A methionine at the very start of the target's chain offers a binder both a flexible hydrophobic side chain and a polar backbone. It belongs to an HTH cro/C1-type domain-containing protein from Anoxybacter fermentans, in a site that mixes hydrophobic and charged residues.

Target sequence: MKVNLEKLKNFLEERGWNEVIFARKMDLDYSYVYRVMRGQRGVGIKFLTRLIKLCDQNKLNFRDFIYLE

Starting minibinder, 76 residues: SSREILERALDVLDKMREQKLLDSPLFRRIARAFFRLAQKANGEPPEEEEEEEEEMSIAELEEELMRLMEEFERQQ

All structures and binding effects here come from computational prediction, with nothing measured at the bench. Each trial makes substitutions in the reference, the best binder so far, and they are discarded unless stated otherwise. In every contact, the binder residue comes first and its target partners follow.

Trial 1 makes D14V, R32L, N42H and E47Q. The binder's Asp14 and Arg32 rest on the target's Phe62 and Ile45 respectively, Asn42 hydrogen-bonds to Glu69, and Glu47 forms a salt bridge with Arg41. Predicted affinity after these substitutions is greatly reduced. No reliable binding arrangement emerges, so no single substitution can be blamed.

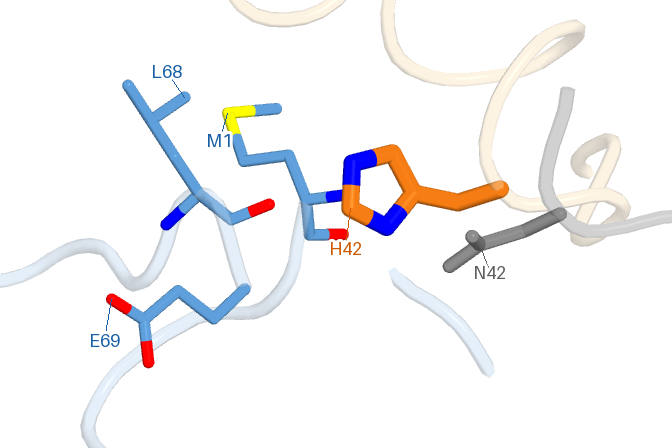
N42H is shown with the old side chain gray, the new one orange, and target residues Met1, Leu68 and Glu69 blue. Dashes in these pictures mark polar contacts in a single prediction; the discussion ignores those that don't recur across predictions.

Trial 2 makes R3Q, L22T, Q39W and E50I. Arg3 lies against Leu68, and Leu22, in the loop after the first helix, against Ile52, Lys53 and Asp56. Gln39 grazes Val43, while Glu50 has no lasting partner. The way I see it, this is a large loss for predicted binding. Gln3 and Thr22 only skim the target, and Trp39 and Ile50 do not engage it. Threonine may be too short to replace leucine.

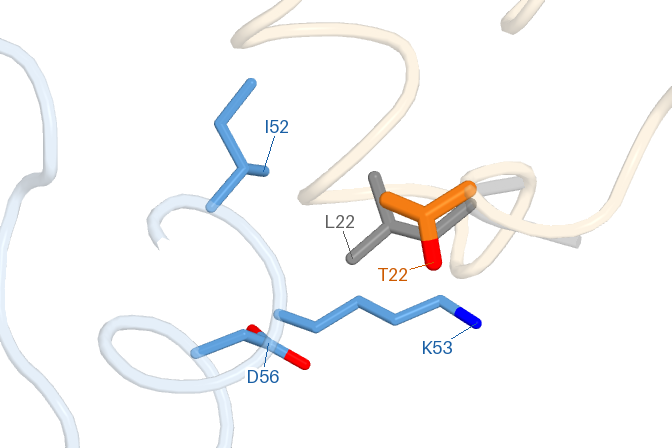
L22T is shown with target residues Ile52, Lys53 and Asp56.

Trial 3 pairs E7D with L22Q. Glu7, in the first helix, forms a salt bridge with Arg63 and touches Leu68, while Leu22 covers the target's Ile52 patch. Modelled binding deteriorates sharply. The shorter Asp7 loses the bridge, and Gln22 trades packing for a hydrogen bond to Asp56. Either change could be costly.

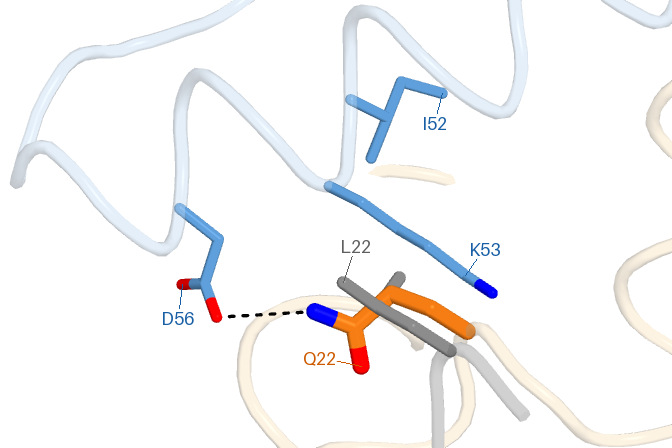
L22Q is shown with target residues Ile52, Lys53 and Asp56.

Trial 4 makes L10I and E50I. Leu10, in the first helix, touches Leu68, and Glu50 is unengaged. Expected affinity is essentially unchanged. Ile10 adds Phe62, Arg63 and Ile66 to its partners, while Ile50 finds none. More contacts need not mean a better design.

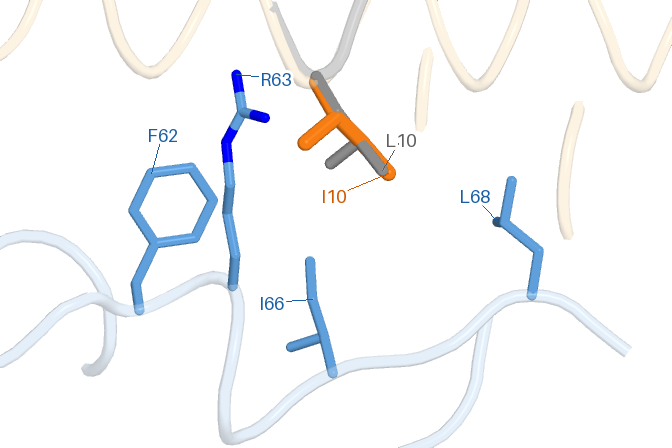
L10I is shown with target residues Phe62, Arg63, Ile66 and Leu68.

Trial 5 makes L10M, L22Q, D23L and A38L. Leu10 meets Leu68, Leu22 covers the Ile52 patch, Asp23 pairs with Lys53, and Ala38 sits on Met1. I read this as a large loss for predicted binding. The complex is too uncertain to interpret, though the recurring L22Q is a suspect.

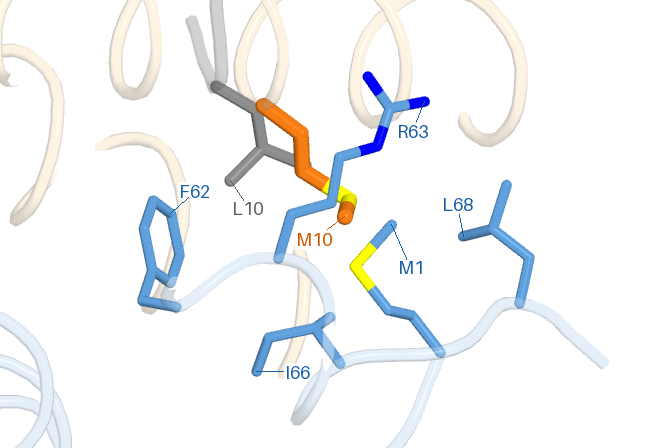
L10M is shown with target residues Met1, Phe62, Arg63, Ile66 and Leu68.

Trial 6 makes R3I and N42H, where Arg3 leans on Leu68 and Asn42, in the second helix, hydrogen-bonds to Glu69. Computed binding deteriorates. Ile3 merely brushes Glu69, and His42 brushes Met1 and Glu69. A looser hold on the target's tail may be responsible.

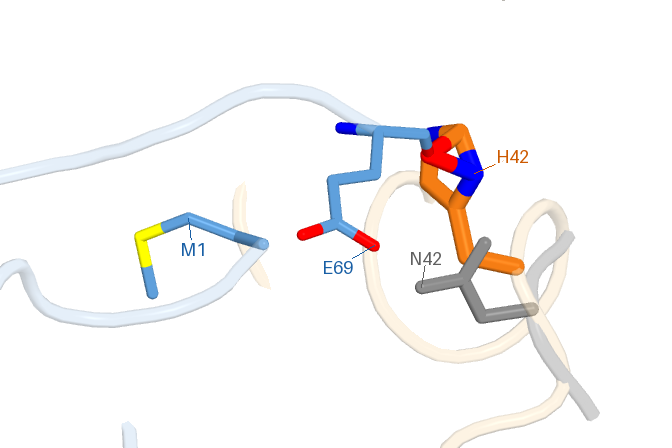
N42H is shown with target residues Met1 and Glu69.

Trial 7 makes R32P, F34Q, A38Q and E44P. Along the second helix, Arg32 touches Ile45, Phe34 spans Met1, Leu48 and Leu68, and Ala38 meets Met1. Beyond it, Glu44 pairs with Lys2. Predicted affinity is greatly reduced, and the binder finds no dependable placement. Proline could disrupt the helix, and the glutamines put polar groups on a hydrophobic face.

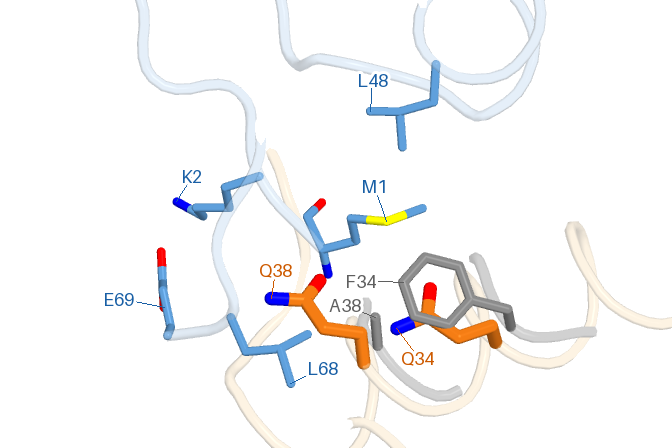
F34Q and A38Q are shown with target residues Met1, Lys2, Leu48, Leu68 and Glu69.

Trial 8 makes R3A and F35D. Arg3 touches Leu68, while Phe35, in the second helix, lies across Met1, Val43, Gly44 and Ile45. To my eye, this is a large loss for modelled binding. Ala3 loses contact. Asp35 keeps Gly44 and Ile45, hydrogen-bonding to the latter's backbone, but gives up Met1 and Val43. That bond probably cannot repay placing a charge against hydrophobic surface.

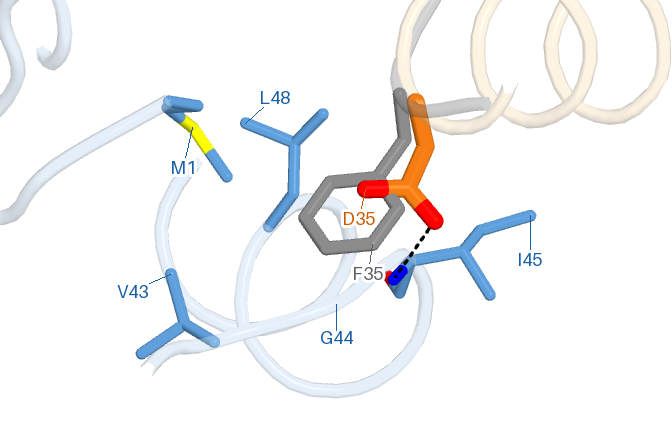
F35D is shown with target residues Met1, Val43, Gly44, Ile45 and Leu48.

Trial 9 makes A38S, E49D, E70A and E73R. Ala38 sits on Met1, whereas the binder's loop residue Glu49 and third-helix Glu70 and Glu73 have no lasting partners. Predicted binding improves, and all four substitutions enter the reference. Ser38 still touches Met1 and now hydrogen-bonds to its backbone, although Asn42 loses its bond to Glu69. The other three remain unengaged, making serine's small hydroxyl a plausible but unproven explanation.

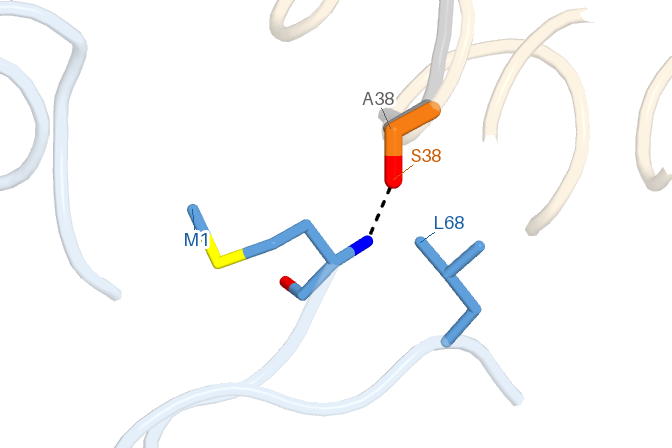
A38S is shown with target residues Met1 and Leu68.

Trial 10 makes the reversions S38A and D49E, where Ser38 bonds to Met1 and Asp49 is unengaged. Expected affinity is reduced. Ala38 keeps the packing but cannot make the hydrogen bond, and Glu49 finds no partner. This points to the serine, though the two positions again change together.

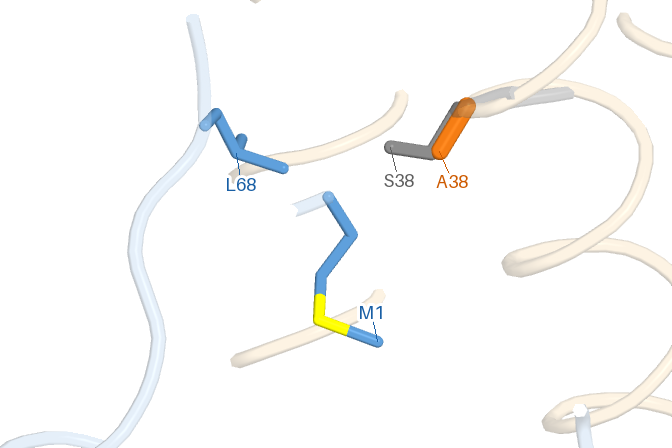
S38A is shown with target residues Met1 and Leu68.

Trial 11 makes L13A and L22Y. Leu13 grazes Phe62, and Leu22 rests on Ile52, Lys53 and Asp56. As I see it, this is a loss for predicted binding. Ala13 still grazes Phe62. Tyr22 keeps Lys53 and hydrogen-bonds to Asp56, but leaves Ile52. As with glutamine, a polar bond seems a poor exchange for leucine's fit.

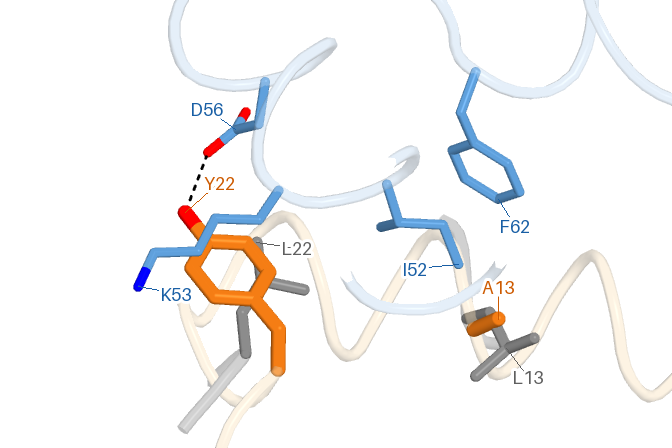
L22Y and L13A are shown with target residues Ile52, Lys53, Asp56 and Phe62.

Trial 12 makes E18Q, K20R, F34T and E47D. Glu18 is unengaged, Lys20 brushes Asp56, and Phe34 spans Met1, Leu48 and Leu68. In this reference, Glu47 touches Gly44 and bonds to the Ile45 backbone. Computed binding remains comparable. Thr34 retains only Met1, while the other three behave as before. The ring appears dispensable here, though a new salt bridge from Glu48 to Arg41 may compensate.

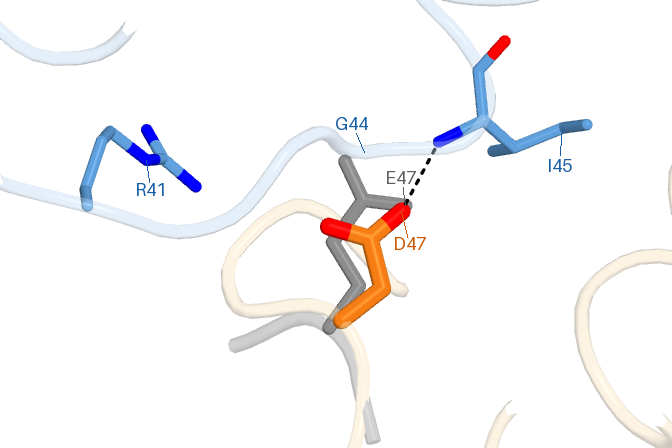
E47D is shown with target residues Arg41, Gly44 and Ile45.

Trial 13 makes A9G and F35V. Ala9, in the first helix, has no lasting partner, and Phe35 covers Met1, Val43, Gly44 and Ile45. Predicted affinity is improved, and both substitutions join the reference. Gly9 stays unengaged, while Val35 settles on Gly44, Ile45 and Leu48. Elsewhere, Leu13 and Arg17 gain Ile52 and Glu47 gains Tyr32, but Phe34 leaves Leu68 and Ser38 keeps only its bond to Met1. A smaller hydrophobic side chain may let the binder reseat, although glycine could contribute.

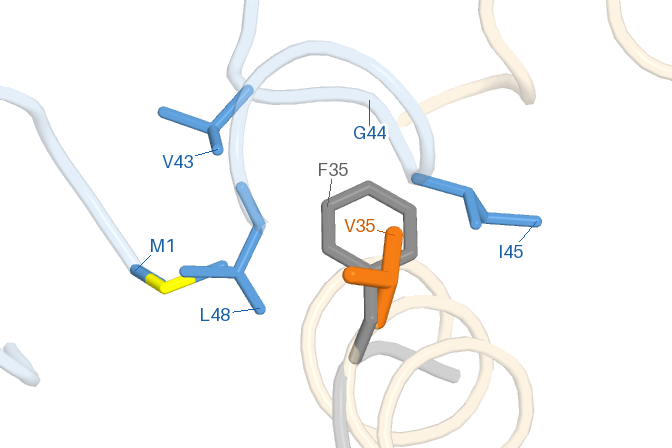
F35V is shown with target residues Met1, Val43, Gly44, Ile45 and Leu48.

Trial 14 makes the loop substitutions D23E and E47D. Asp23 pairs with Lys53, while Glu47 pairs with Arg41 and contacts Tyr32, Gly42 and Gly44. I see a non-event for modelled binding. Both salt bridges survive and Asp47 hydrogen-bonds to Tyr32, though Glu44 loses Lys2. Charge may matter more than length at these two positions.

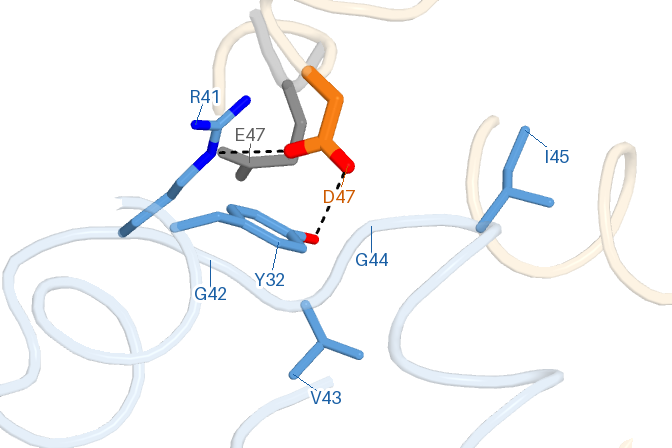
E47D is shown with target residues including Tyr32, Arg41, Gly42 and Gly44.

Trial 15 makes R28E and Q39F in the second helix. Arg28 is unengaged, and Gln39 skims Val43 and Gly44. Predicted binding remains comparable. Glu28 brushes Ile45 and Thr49, and Phe39 lies along Gly42, Val43 and Gly44. Lost salt bridges, from Glu44 to Lys2 and from Glu47 to Arg41, may offset the added packing.

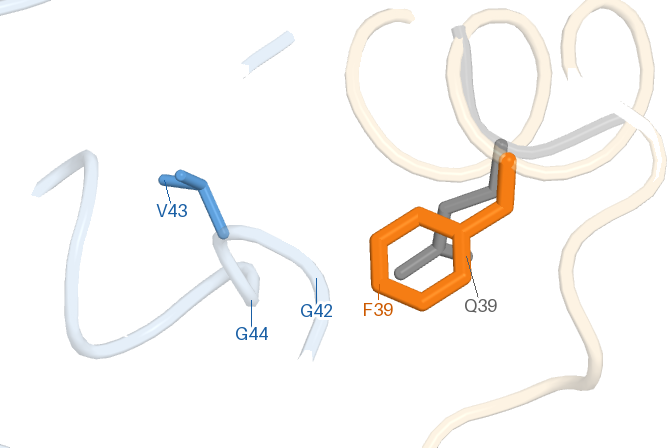
Q39F is shown with target residues Gly42, Val43 and Gly44.

Trial 16 makes L10W and R32A, where Leu10 touches Leu68 and Arg32 touches Ile45. Expected affinity is about the same. Ala32 keeps its partner, and Trp10 spreads across Met1, Leu48, Phe62, Arg63, Ile66 and Leu68. However, Leu6 and Glu7 lose Leu68, and Glu7 loses its bridge to Arg63, so the large ring may simply replace its neighbours' contribution.

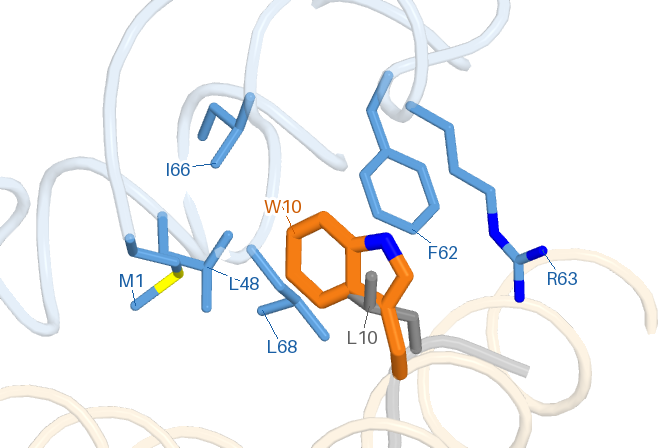
L10W is shown with target residues Met1, Leu48, Phe62, Arg63, Ile66 and Leu68.

Trial 17 makes D14K, L22M, F34R and E50D. Asp14 rests on Phe62, Leu22 on the Ile52 patch, and Phe34 on Met1 and Leu48. Glu50, in this reference, bonds to the Ile45 backbone. I take this as a large loss for predicted binding. The binder sits differently, with Lys14 on Leu68 and Met22 on Arg63 and Ile66, while Arg34 and Asp50 hardly reach the target. New positive charges facing hydrophobic surface may disfavor the earlier arrangement.

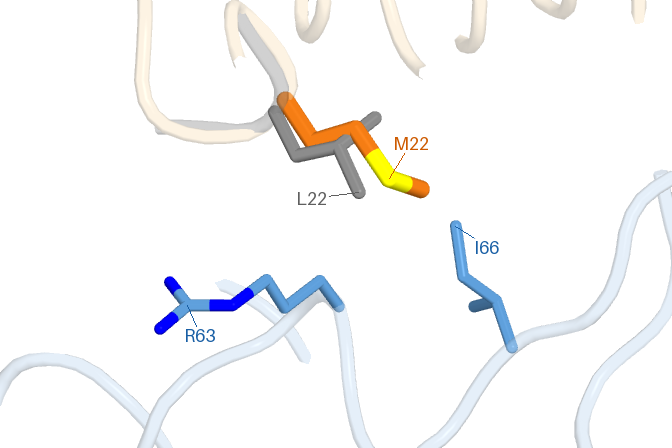
L22M is shown with target residues Arg63 and Ile66, with the old binder overlaid on the new pose.

The best design overall comes from trial 13 and carries A9G, F35V, A38S, E49D, E70A and E73R. Its interface is predicted with confidence.

Final sequence: SSREILERGLDVLDKMREQKLLDSPLFRRIARAFVRLSQKANGEPPEEDEEEEEEMSIAELEEELMRLMAEFRRQQ

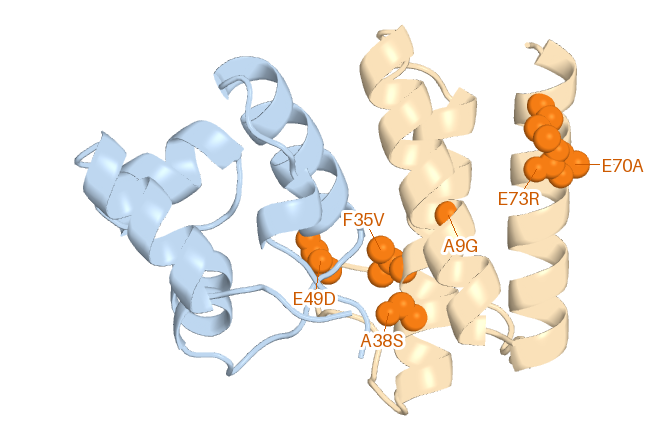
The final complex is shown with the target pale blue, the binder pale orange, and side chains that differ from the start as orange spheres.

The predictions favor a binder with well-fitted hydrophobic contacts: Leu22 and Phe27 on the target's Ile52, a compact Val35 against Gly44, Ile45 and Leu48, and Leu6 and Leu10 on Leu68. They also favor a small hydrogen-bonding residue, Ser38, at the Met1 backbone. Complementary charges surround these contacts, with Glu7 and Asp11 facing Arg63, Arg17 facing Asp56, Asp23 facing Lys53, and the acidic loop facing Lys2, Arg35, Arg41 and Lys46.

Binder position 10 tolerates isoleucine or tryptophan, position 34 tolerates threonine, and positions 23 and 47 accept either acid. The predictions disfavor designs that replace Leu22, put charge at positions 34 or 35, or place proline in the second helix. Because the substitutions always come in groups, each preference remains an inference.